Target: ATP-binding sugar transporter from pro-phage family protein, from Lysobacter.

Target sequence: MTSPFENMDDVLFETLGVVARIERDGGHTVRSLIMVRDGVERLGEFQQVIGRARHVVARNSEWVFRRGDEVTLDGRTQSVETLVRDDGLINEAILHG

Starting antibody Fv, with heavy (HC) and light (LC) chains each numbered sequentially: VH: QVQLQESGAELMKPGASVKLSCKTSGYSLKHVIVEWLKQRPGHGLEWVGEILLNYGDPKYNEKFKGRATFTADTSSNMAYMQLSSLTTEDSAIYYCARIDFSHNRLMYYWGQGTSVTVSS VL: DIVMTQSPSSLSVSAGEKVTLSCKSSQSLLYGDGEYNYLAWYQQKPGQAPKLLIYGASIRGSGVPDRFTGSGSGTDFTLTISSVQAEDLAVYYCQNEDLGSETFGAGTKLELK

Here is the predicted structure of the unmutated complex.
């Protein structure tokens, strides 16, 4: 049986998520329901804003991002730069490109 | 209840273009994909491609890239496939299908198919 | 392209029998660091559009009876019908869910005696 927290995540993804296409290793393209956070501030060593990036969030049961994954949404393809969070239920990655 | 209506049968000459339509009705267009499949008699199913209805973001089977064009009109819940440079090999039944992608469950709803006949 | 090979090409059985259909892919369909296999099964009854039975190799689609079970991983997949009914007369297709090389198997035709 799923935990109450897993059920909350499912509701959030169904409400706020979008279907994206994800390609890994240049060959395989799949569909995944993800959340998108635009304009997330990037901070430097001294807490100064050095830029803004799109973040993507997926449920670990569906997809765990890696550096180099290509995420396509709205006809735009961006690459995963790094994971910034993985709590075992959801994972979040920064996109660049 | 989700229902799909496809356009009627088409009789075409080689070299022509055809535009097929697929109207989806029902609730919520969030997370909706319209997929197009081809089925020739005596041949199995062939994926032509798909489009994200809300975003107009198509993906094509490489075999049809350059000849197939998908579009969508979300205000009317319409998806379209245009296929150009027709040959007799394009004679087939073309299905549209709606995929509601949620909860790691796929919900597929299919049209009845549109027959396209290409003859010289 | 990923080749999907189905066997047998046709099968004739009596109602109530257990049926096992095979689908093999030329490459693994297990992507993304999880256990999800990008493999679907479809049923197409005579004169009808295809209908999704199974996705993710083992997940039943909405409204699909419990007698249909998908199993397998990687390159070898099985659709099992635990007790075939008259209404199960159809062609069954497997499909890889990889959009870059998306292909269907040639199908297995199920006939009832």
């Amino acid at each position: 049986m799923t935990s109450p927290f897993e059920n909350m995540d499912d509701v959030l993804f169904e409400t706020l998520g979008v279907v994206a296409r994800i390609e890994r290793d240049g060959g395989h393209t799949v569909r995944s329901l993800i959340m998108v956070r635009d304009g997330v501030e990037r901070l430097g060593e001294f807490q100064q804003v050095i830029g803004r990036a799109r973040h993507v969030v997926a449920r670990n049961s569906e997809w765990v991002f890696r550096r180099g994954d290509e995420v396509t949404l709205d006809g735009r393809t961006q690459s995963v730069e790094t994971l910034v969070r993985d709590d075992g239920l959801i994972n979040e990655a920064i996109l660049h490109g | 209840q989700v229902q799909l209506q496809e356009s009627g049968a088409e009789l075409m000459k080689p070299g022509a273009s055809v535009k097929l339509s697929c109207k989806t009705s029902g609730y919520s267009l969030k997370h909706v994909i319209v997929e197009w499949l081809k089925q020739r008699p005596g041949h199995g199913l062939e994926w032509v491609g798909e489009i994200l209805l809300n975003y107009g973001d198509p993906k094509y089977n490489e075999k049809f890239k350059g000849r197939a064009t998908f579009t969508a009109d979300t205000s009317s819940n319409m998806a379209y496939m245009q296929l150009s440079s027709l040959t007799t090999e394009d004679s087939a039944i073309y299905y549209c299908a709606r995929i509601d992608f949620s909860h790691n469950r796929l919900m597929y709803y299919w049209g009845q198919g549109t027959s396209v006949t290409v003859s010289s | 392209d990923i080749v999907m090979t189905q066997s047998p090409s046709s099968l004739s059985v009596s109602a109530g029998e257990k049926v096992t259909l095979s689908c093999k892919s030329s490459q693994s369909l297990l992507y993304g660091d999880g256990e999800y296999n990008y493999l679907a099964w479809y049923q197409q009854k005579p004169g009808q559009a295809p209908k999704l039975l199974i996705y993710g190799a083992s997940i039943r689609g909405s409204g699909v009876p419990d007698r249909f079970t998908g199993s397998g991983s990687g390159t070898d997949f099985t659709l099992t019908i635990s007790s075939v009914q008259a209404e199960d007369l159809a062609v069954y297709y497997c499909q890889n869910e990889d959009l870059g090389s998306e292909t269907f198997g040639a199908g297995t035709k199920l006939e009832l005696k």

All structures and effects on binding here are computed predictions, plausible but never measured.

## Design 1

Problem: What follows from mutating HC lysine 30 to serine and LC aspartate 33 to glutamate?

Solution: Predicted affinity is about the same, so the starting design remains the incumbent, the best so far. In CDR-H1, HC Ser30 hydrogen-bonds to the target backbone at Gly17 instead of Thr15. In CDR-L1, LC Glu33 keeps the salt bridge to target Arg66 but loses Arg24.

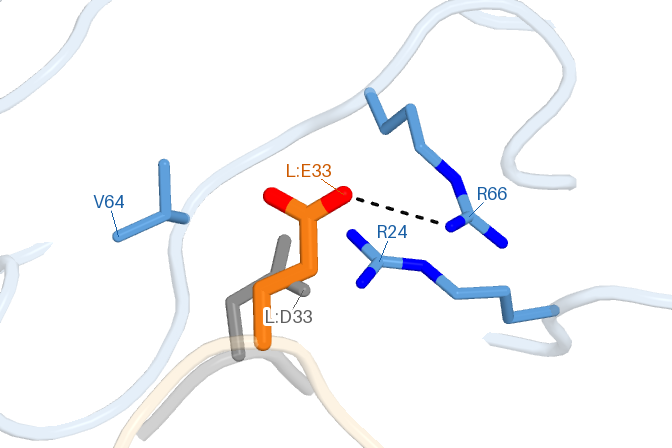
LC aspartate 33 (gray) to glutamate (orange), with target Arg24, Val64 and Arg66 in blue. Each close-up shows one of several predicted models, with close polar atoms joined by dashes; the description keeps to bonds found in a majority of the models.

## Design 2

Problem: How do HC aspartate 57 to glutamate, HC lysine 59 to glutamate and LC tyrosine 38 to histidine fare?

Solution: The design scores level with the incumbent, which stays. In CDR-H2, HC Glu57 pairs with target Arg31 instead of Arg21, while HC Glu59 picks up Arg21, perhaps offsetting salt bridges lost by HC Glu35 and Glu50. LC His38 gives up packing against target Val30 and Trp63.

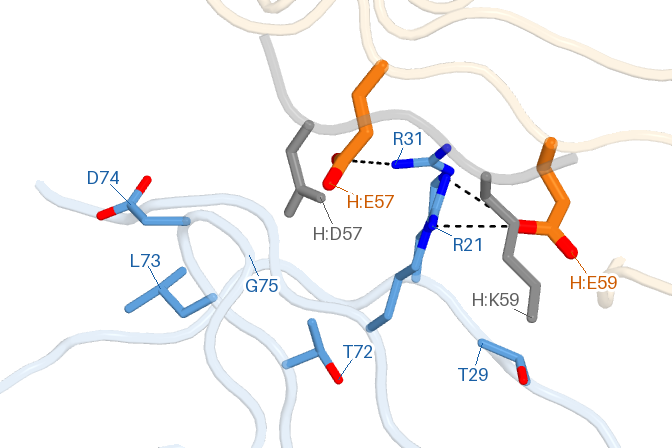
HC aspartate 57 and lysine 59, each to glutamate, with target Arg21 and Arg31.

## Design 3

Problem: What if CDR-L1 takes both LC aspartate 33 to tryptophan and LC tyrosine 38 to tryptophan?

Solution: No real change in affinity is expected, and neither mutation is kept. LC Trp33 trades salt bridges with target Arg24 and Arg66 for packing against Trp63, possibly an even exchange. LC Trp38 covers target Val30 and Trp63 as the tyrosine does.

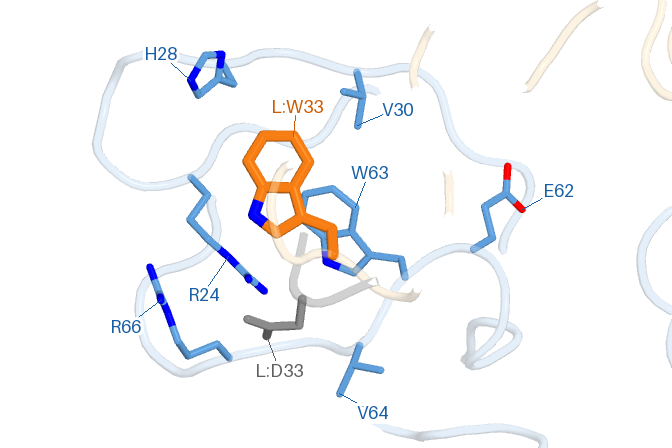
LC aspartate 33 to tryptophan, with target Arg24, Trp63 and Arg66.

## Design 4

Problem: What comes of HC histidine 31 to asparagine with HC tyrosine 55 to phenylalanine?

Solution: A predicted gain makes this the incumbent. In CDR-H1, HC His31 bonds to the target backbone at Glu14 and Gly17, whereas Asn31 bonds at Gly17 and Val19 and lies against Val18 and Val19. A small amide may suit that strand. HC Phe55 keeps its contact with target Asp74 without the hydroxyl, and LC Tyr36 gains contacts with target Ser61 and Glu62. Neither mutation can be credited alone.

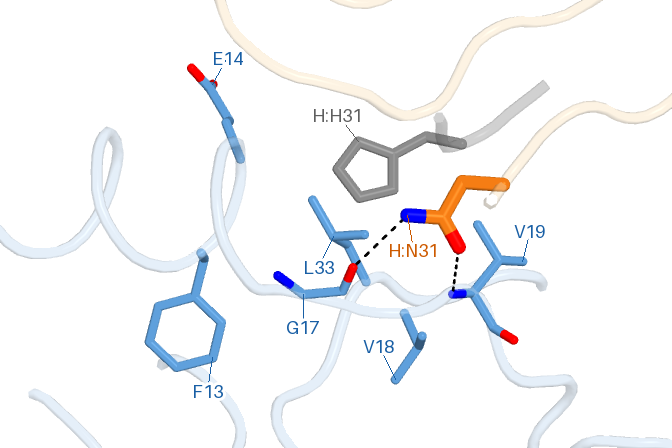
HC histidine 31 to asparagine, with target Glu14, Gly17, Val18 and Val19.

## Design 5

Problem: What is the effect of HC phenylalanine 101 to histidine, LC tyrosine 31 to serine and LC tyrosine 38 to phenylalanine?

Solution: The predicted loss is large, and the binder cannot be placed reliably. In the incumbent, HC Phe101 of CDR-H3 rests on target Val19 and Arg31, and both LC tyrosines cover target Val30 and Trp63. Smaller or more polar side chains may weaken this packing, but the new contacts are unknown.

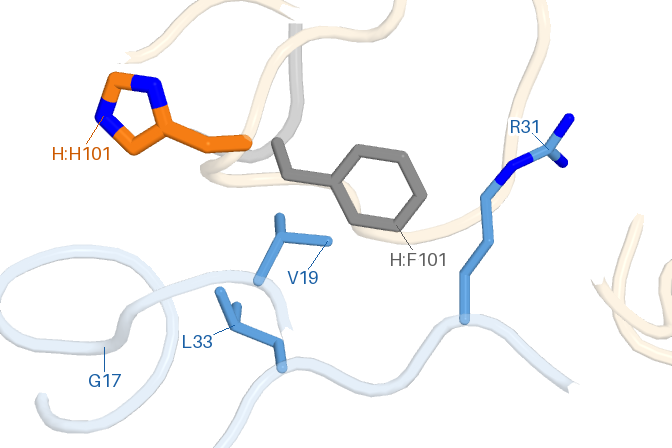
HC phenylalanine 101 to histidine, overlaid on the incumbent's pose, with target Val19, Arg31 and Leu33.

## Design 6

Problem: How does the binder respond to LC tyrosine 31 to asparagine and LC tyrosine 38 to leucine?

Solution: The pair is expected to reduce affinity and is dropped. LC Asn31 keeps target Trp63 but leaves His28 and Val30, where LC Leu38 now packs. CDR-L1 also loses backbone bonds to target Ser61 and Val64 and a salt bridge to Arg66, suggesting that the rings help position the loop.

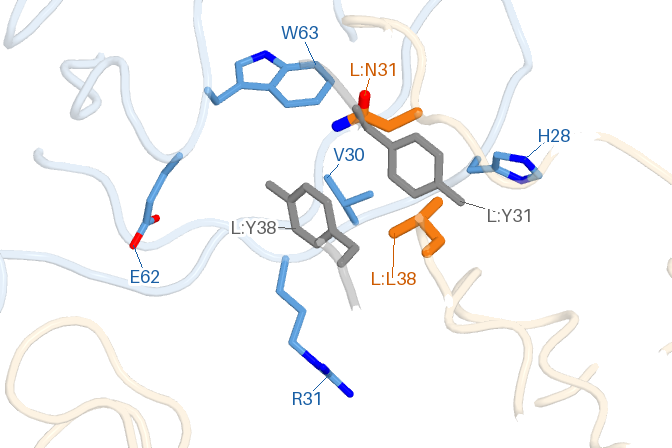
LC tyrosine 31 to asparagine and tyrosine 38 to leucine, with target His28, Val30 and Trp63.

## Design 7

Problem: Where do HC glutamate 50 to valine and LC glutamine 27 to asparagine leave the design?

Solution: It scores below the incumbent. HC Glu50 in CDR-H2 pairs with target Arg21 and Arg31, which uncharged valine cannot do, and the bridge from HC Glu35 to Arg31 also disappears. LC Gln27 only grazes target His28 and Asn27 makes no lasting contact, so the missing charge is the likelier cause.

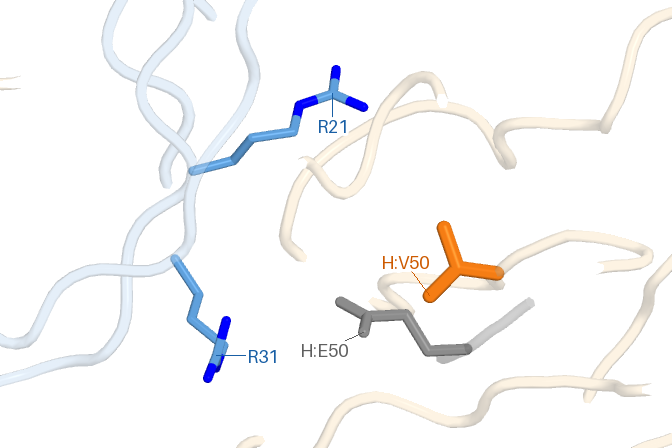
HC glutamate 50 to valine, with target Arg21 and Arg31.

## Design 8

Problem: What happens with HC histidine 103 to tyrosine and LC glycine 34 to threonine?

Solution: Predicted affinity hardly moves, and the incumbent stays. Both original residues merely skim the target. HC Tyr103 bonds to target Asp10 and leans on Arg59, while LC Thr34 meets target Ser61, Glu62 and Trp63. LC Tyr36 loses its hold on that loop, which may cancel any benefit.

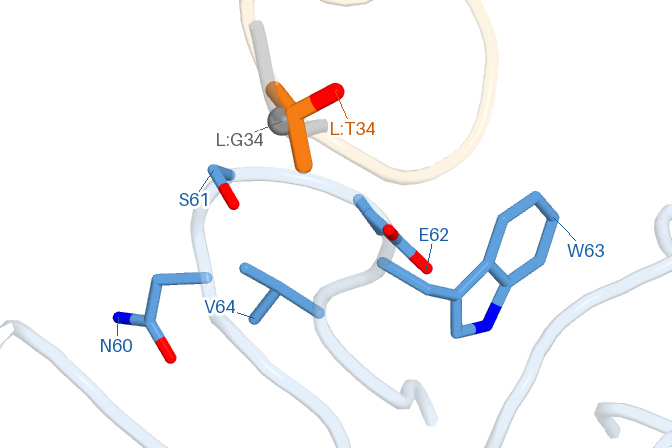
LC glycine 34 to threonine, with target Ser61, Glu62 and Trp63.

## Design 9

Problem: How does HC glutamate 50 to aspartate fare alongside LC tyrosine 38 to leucine?

Solution: The design scores far below the incumbent. HC Asp50 keeps target Arg31 but loses Arg21, suggesting that reach matters as well as charge. LC Leu38 again exchanges target Trp63 for His28, and may share the blame.

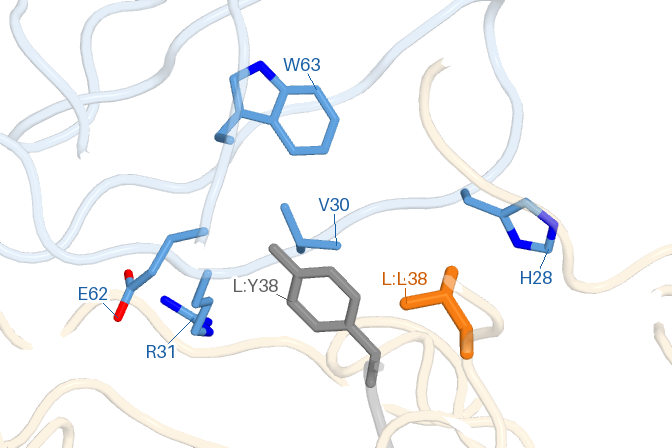
LC tyrosine 38 to leucine, with target His28, Val30 and Trp63.

## Design 10

Problem: What do HC asparagine 104 to serine and LC glutamate 97 to phenylalanine do?

Solution: They give a predicted loss and are discarded. HC residue 104 in CDR-H3 has only glancing contact either way. In CDR-L3, LC Phe97 gains a backbone hydrogen bond to target Arg31, but HC Lys59 leaves target Arg21 and LC Tyr36 leaves target Ser61 and Glu62. The mutated residues' own contacts do not explain the result.

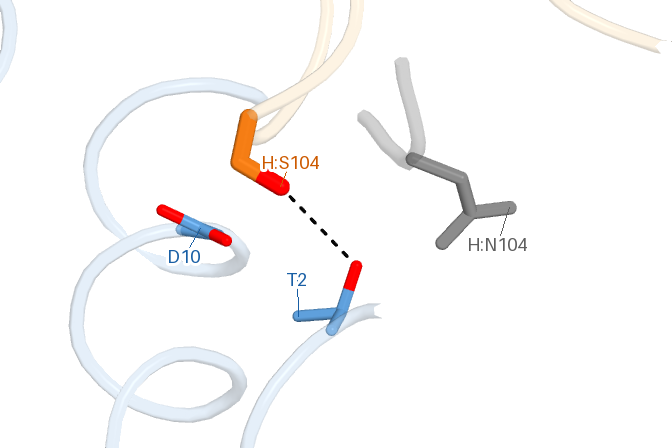
HC asparagine 104 to serine, with target Thr2 and Asp10 and the earlier binder overlaid on the new pose.

## Design 11

Problem: What results from LC glycine 32 to asparagine with LC aspartate 98 to histidine?

Solution: These mutations are expected to reduce affinity, so the incumbent stands. LC Asn32 loses glycine's backbone bond to target Val64. In CDR-L3, LC His98 still touches target His28 but lacks aspartate's hydrogen bonds to His28 and the Thr29 backbone. Either change could loosen the light chain's grip.

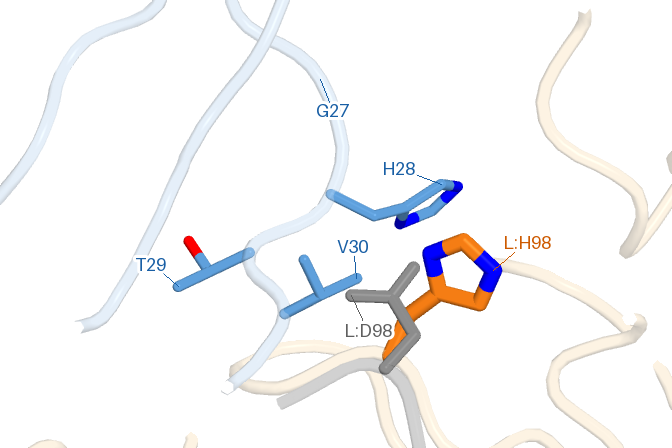
LC aspartate 98 to histidine, with target His28 and Thr29.

## Design 12

Problem: What about HC histidine 103 to proline and LC glycine 34 to proline?

Solution: The design scores above the incumbent and replaces it. Where HC His103 only brushes target Glu14, Pro103 nestles against Asp10, Phe13 and Glu14 of the helix and Leu33 of a strand, and its backbone bonds to target Arg59. LC Pro34 settles against target Ser61 and Glu62, although LC Asp33 loses its salt bridges and LC Gly32 its backbone bond. The compact rings may both fill space and stiffen their loops, but their contributions cannot be separated.

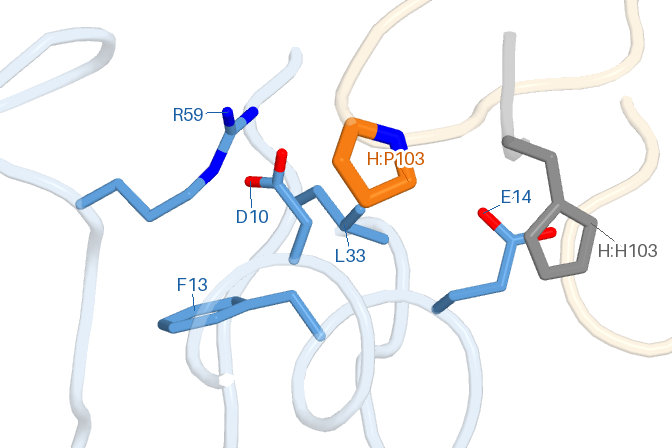
HC histidine 103 to proline, with target Asp10, Phe13, Glu14, Leu33 and Arg59 and the earlier binder overlaid on the new pose.

## Design 13

Problem: How do HC isoleucine 99 to threonine, LC tyrosine 31 to phenylalanine and LC leucine 99 to proline perform?

Solution: A large predicted loss rules them out. Lacking the hydroxyl, LC Phe31 loses hydrogen bonds to the target backbone at Arg24 and His28. LC Pro99, which has no amide hydrogen, loses the backbone bond to target Thr29, along with packing against Arg21. HC residue 99 scarcely meets the target either way, so the LC mutations seem more responsible.

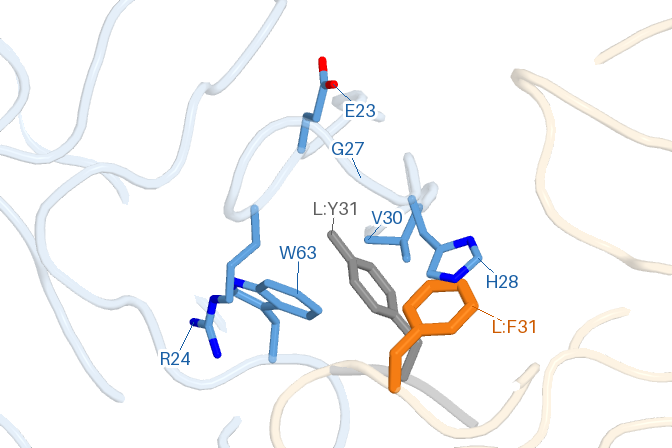
LC tyrosine 31 to phenylalanine, with target Arg24, His28 and Val30.

## Design 14

Problem: What follows from HC asparagine 104 to aspartate and LC leucine 99 to tyrosine?

Solution: This pair scores below the incumbent. HC Asn104 now hydrogen-bonds to target Asp10, whereas Asp104 touches target Pro4 instead, perhaps because like charges repel. LC Tyr99 keeps the backbone bond to target Thr29 and adds a bond to Arg31, but leaves Arg21, as do HC Leu52 and Lys59.

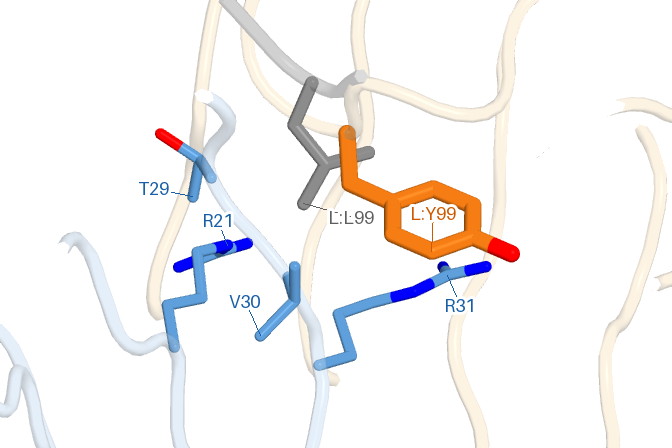
LC leucine 99 to tyrosine, with target Arg21, Thr29 and Arg31.

## Design 15

Problem: What is the effect of HC aspartate 57 to glutamate with LC tyrosine 31 to glutamate?

Solution: They are expected to reduce affinity sharply and are not kept. LC Glu31 holds only target His28, giving up the tyrosine's contacts with Arg24, Gly27, Val30 and Trp63. HC Glu57 loses the salt bridge to target Arg21 but keeps its hydrogen bonds. Since Design 2 tolerates HC Glu57, the missing tyrosine is the stronger suspect.

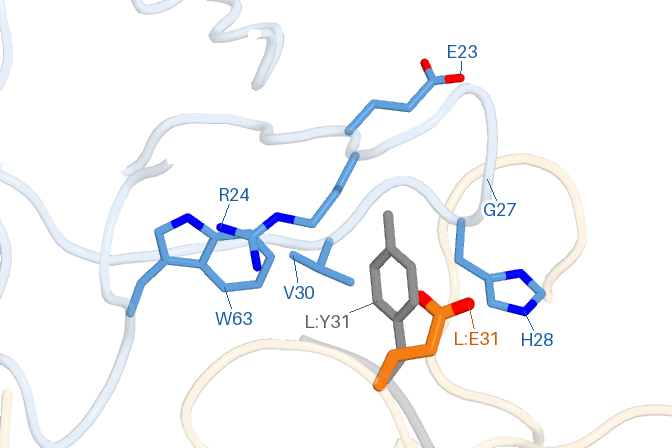
LC tyrosine 31 to glutamate, with target Arg24, His28, Val30 and Trp63.

## Design 16

Problem: What comes of HC lysine 30 to arginine, HC aspartate 57 to glutamate and LC glutamate 102 to proline?

Solution: Together they are expected to enhance affinity, and all are carried forward. HC Arg30 keeps the bond to the target Thr15 backbone, drops the one to Gly17 and adds packing against Leu16 and Val18, perhaps helped by its longer side chain. HC Glu57 leaves target Arg21 and bonds to the backbone of Asp74 and Gly75. LC residue 102 has no stable contact before or after, so any effect is presumably indirect. LC Asp33 regains target Arg24, while HC Asn31 loses its bond to target Val19. The gain belongs to the combination.

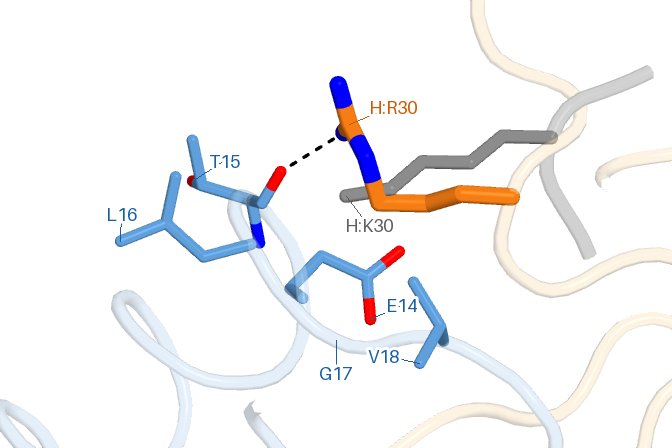
HC lysine 30 to arginine, with target Thr15, Leu16 and Val18.

## Design 17

Problem: How do HC phenylalanine 55 to serine and LC tyrosine 38 to tryptophan fare?

Solution: The result is a predicted loss. HC Phe55 in CDR-H2 covers target Leu73 and Asp74, which the small serine no longer reaches. LC Trp38 keeps target Val30 and is tolerated in Design 3, pointing toward the serine, although LC Tyr31 also loses some contact with target Gly27 and His28.

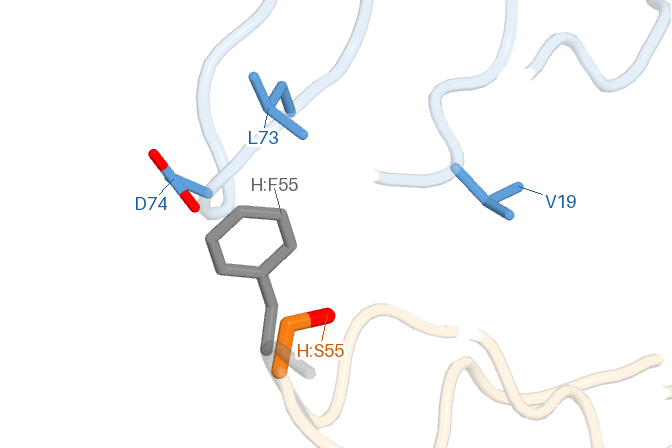
HC phenylalanine 55 to serine, with target Leu73 and Asp74.

## What the predictions favor

Design 16 is the best overall and scores far above the start. It carries HC Arg30, Asn31, Phe55, Glu57 and Pro103, with LC Pro34 and Pro102.

Final sequence: VH: QVQLQESGAELMKPGASVKLSCKTSGYSLRNVIVEWLKQRPGHGLEWVGEILLNFGEPKYNEKFKGRATFTADTSSNMAYMQLSSLTTEDSAIYYCARIDFSPNRLMYYWGQGTSVTVSS VL: DIVMTQSPSSLSVSAGEKVTLSCKSSQSLLYGDPEYNYLAWYQQKPGQAPKLLIYGASIRGSGVPDRFTGSGSGTDFTLTISSVQAEDLAVYYCQNEDLGSPTFGAGTKLELK

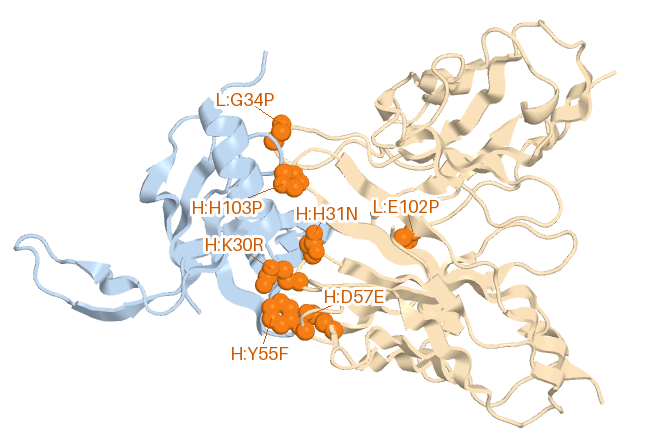
The final complex, with the target pale blue, the binder pale orange and side chains that differ from the start as orange spheres.

Because every design combines mutations, preferences at single positions are inferences. At the center, the predictions favor acids facing target Arg21 and Arg31: HC Glu35, HC Glu50 and LC Asp98. Around them, hydrophobic HC Ile33, Leu52 and Phe101 cover target Val19, and the ring of HC Phe55 covers target Leu73 and Asp74. Along the target helix, they favor a long arginine at HC 30, a compact proline at HC 103 and a neutral amide at HC 104.

In the light chain, they favor tyrosine at LC 31, with its ring against target His28 and Val30 and its hydroxyl available to the target backbone. Proline suits LC 34 and leucine suits LC 99, while LC 33 is permissive and LC 38 can accept other aromatic rings.

The changes to avoid are those that accompany predicted losses, especially replacing LC Tyr31, shortening or neutralizing HC Glu50, removing the ring at HC 55 or LC 38, and placing proline or tyrosine at LC 99.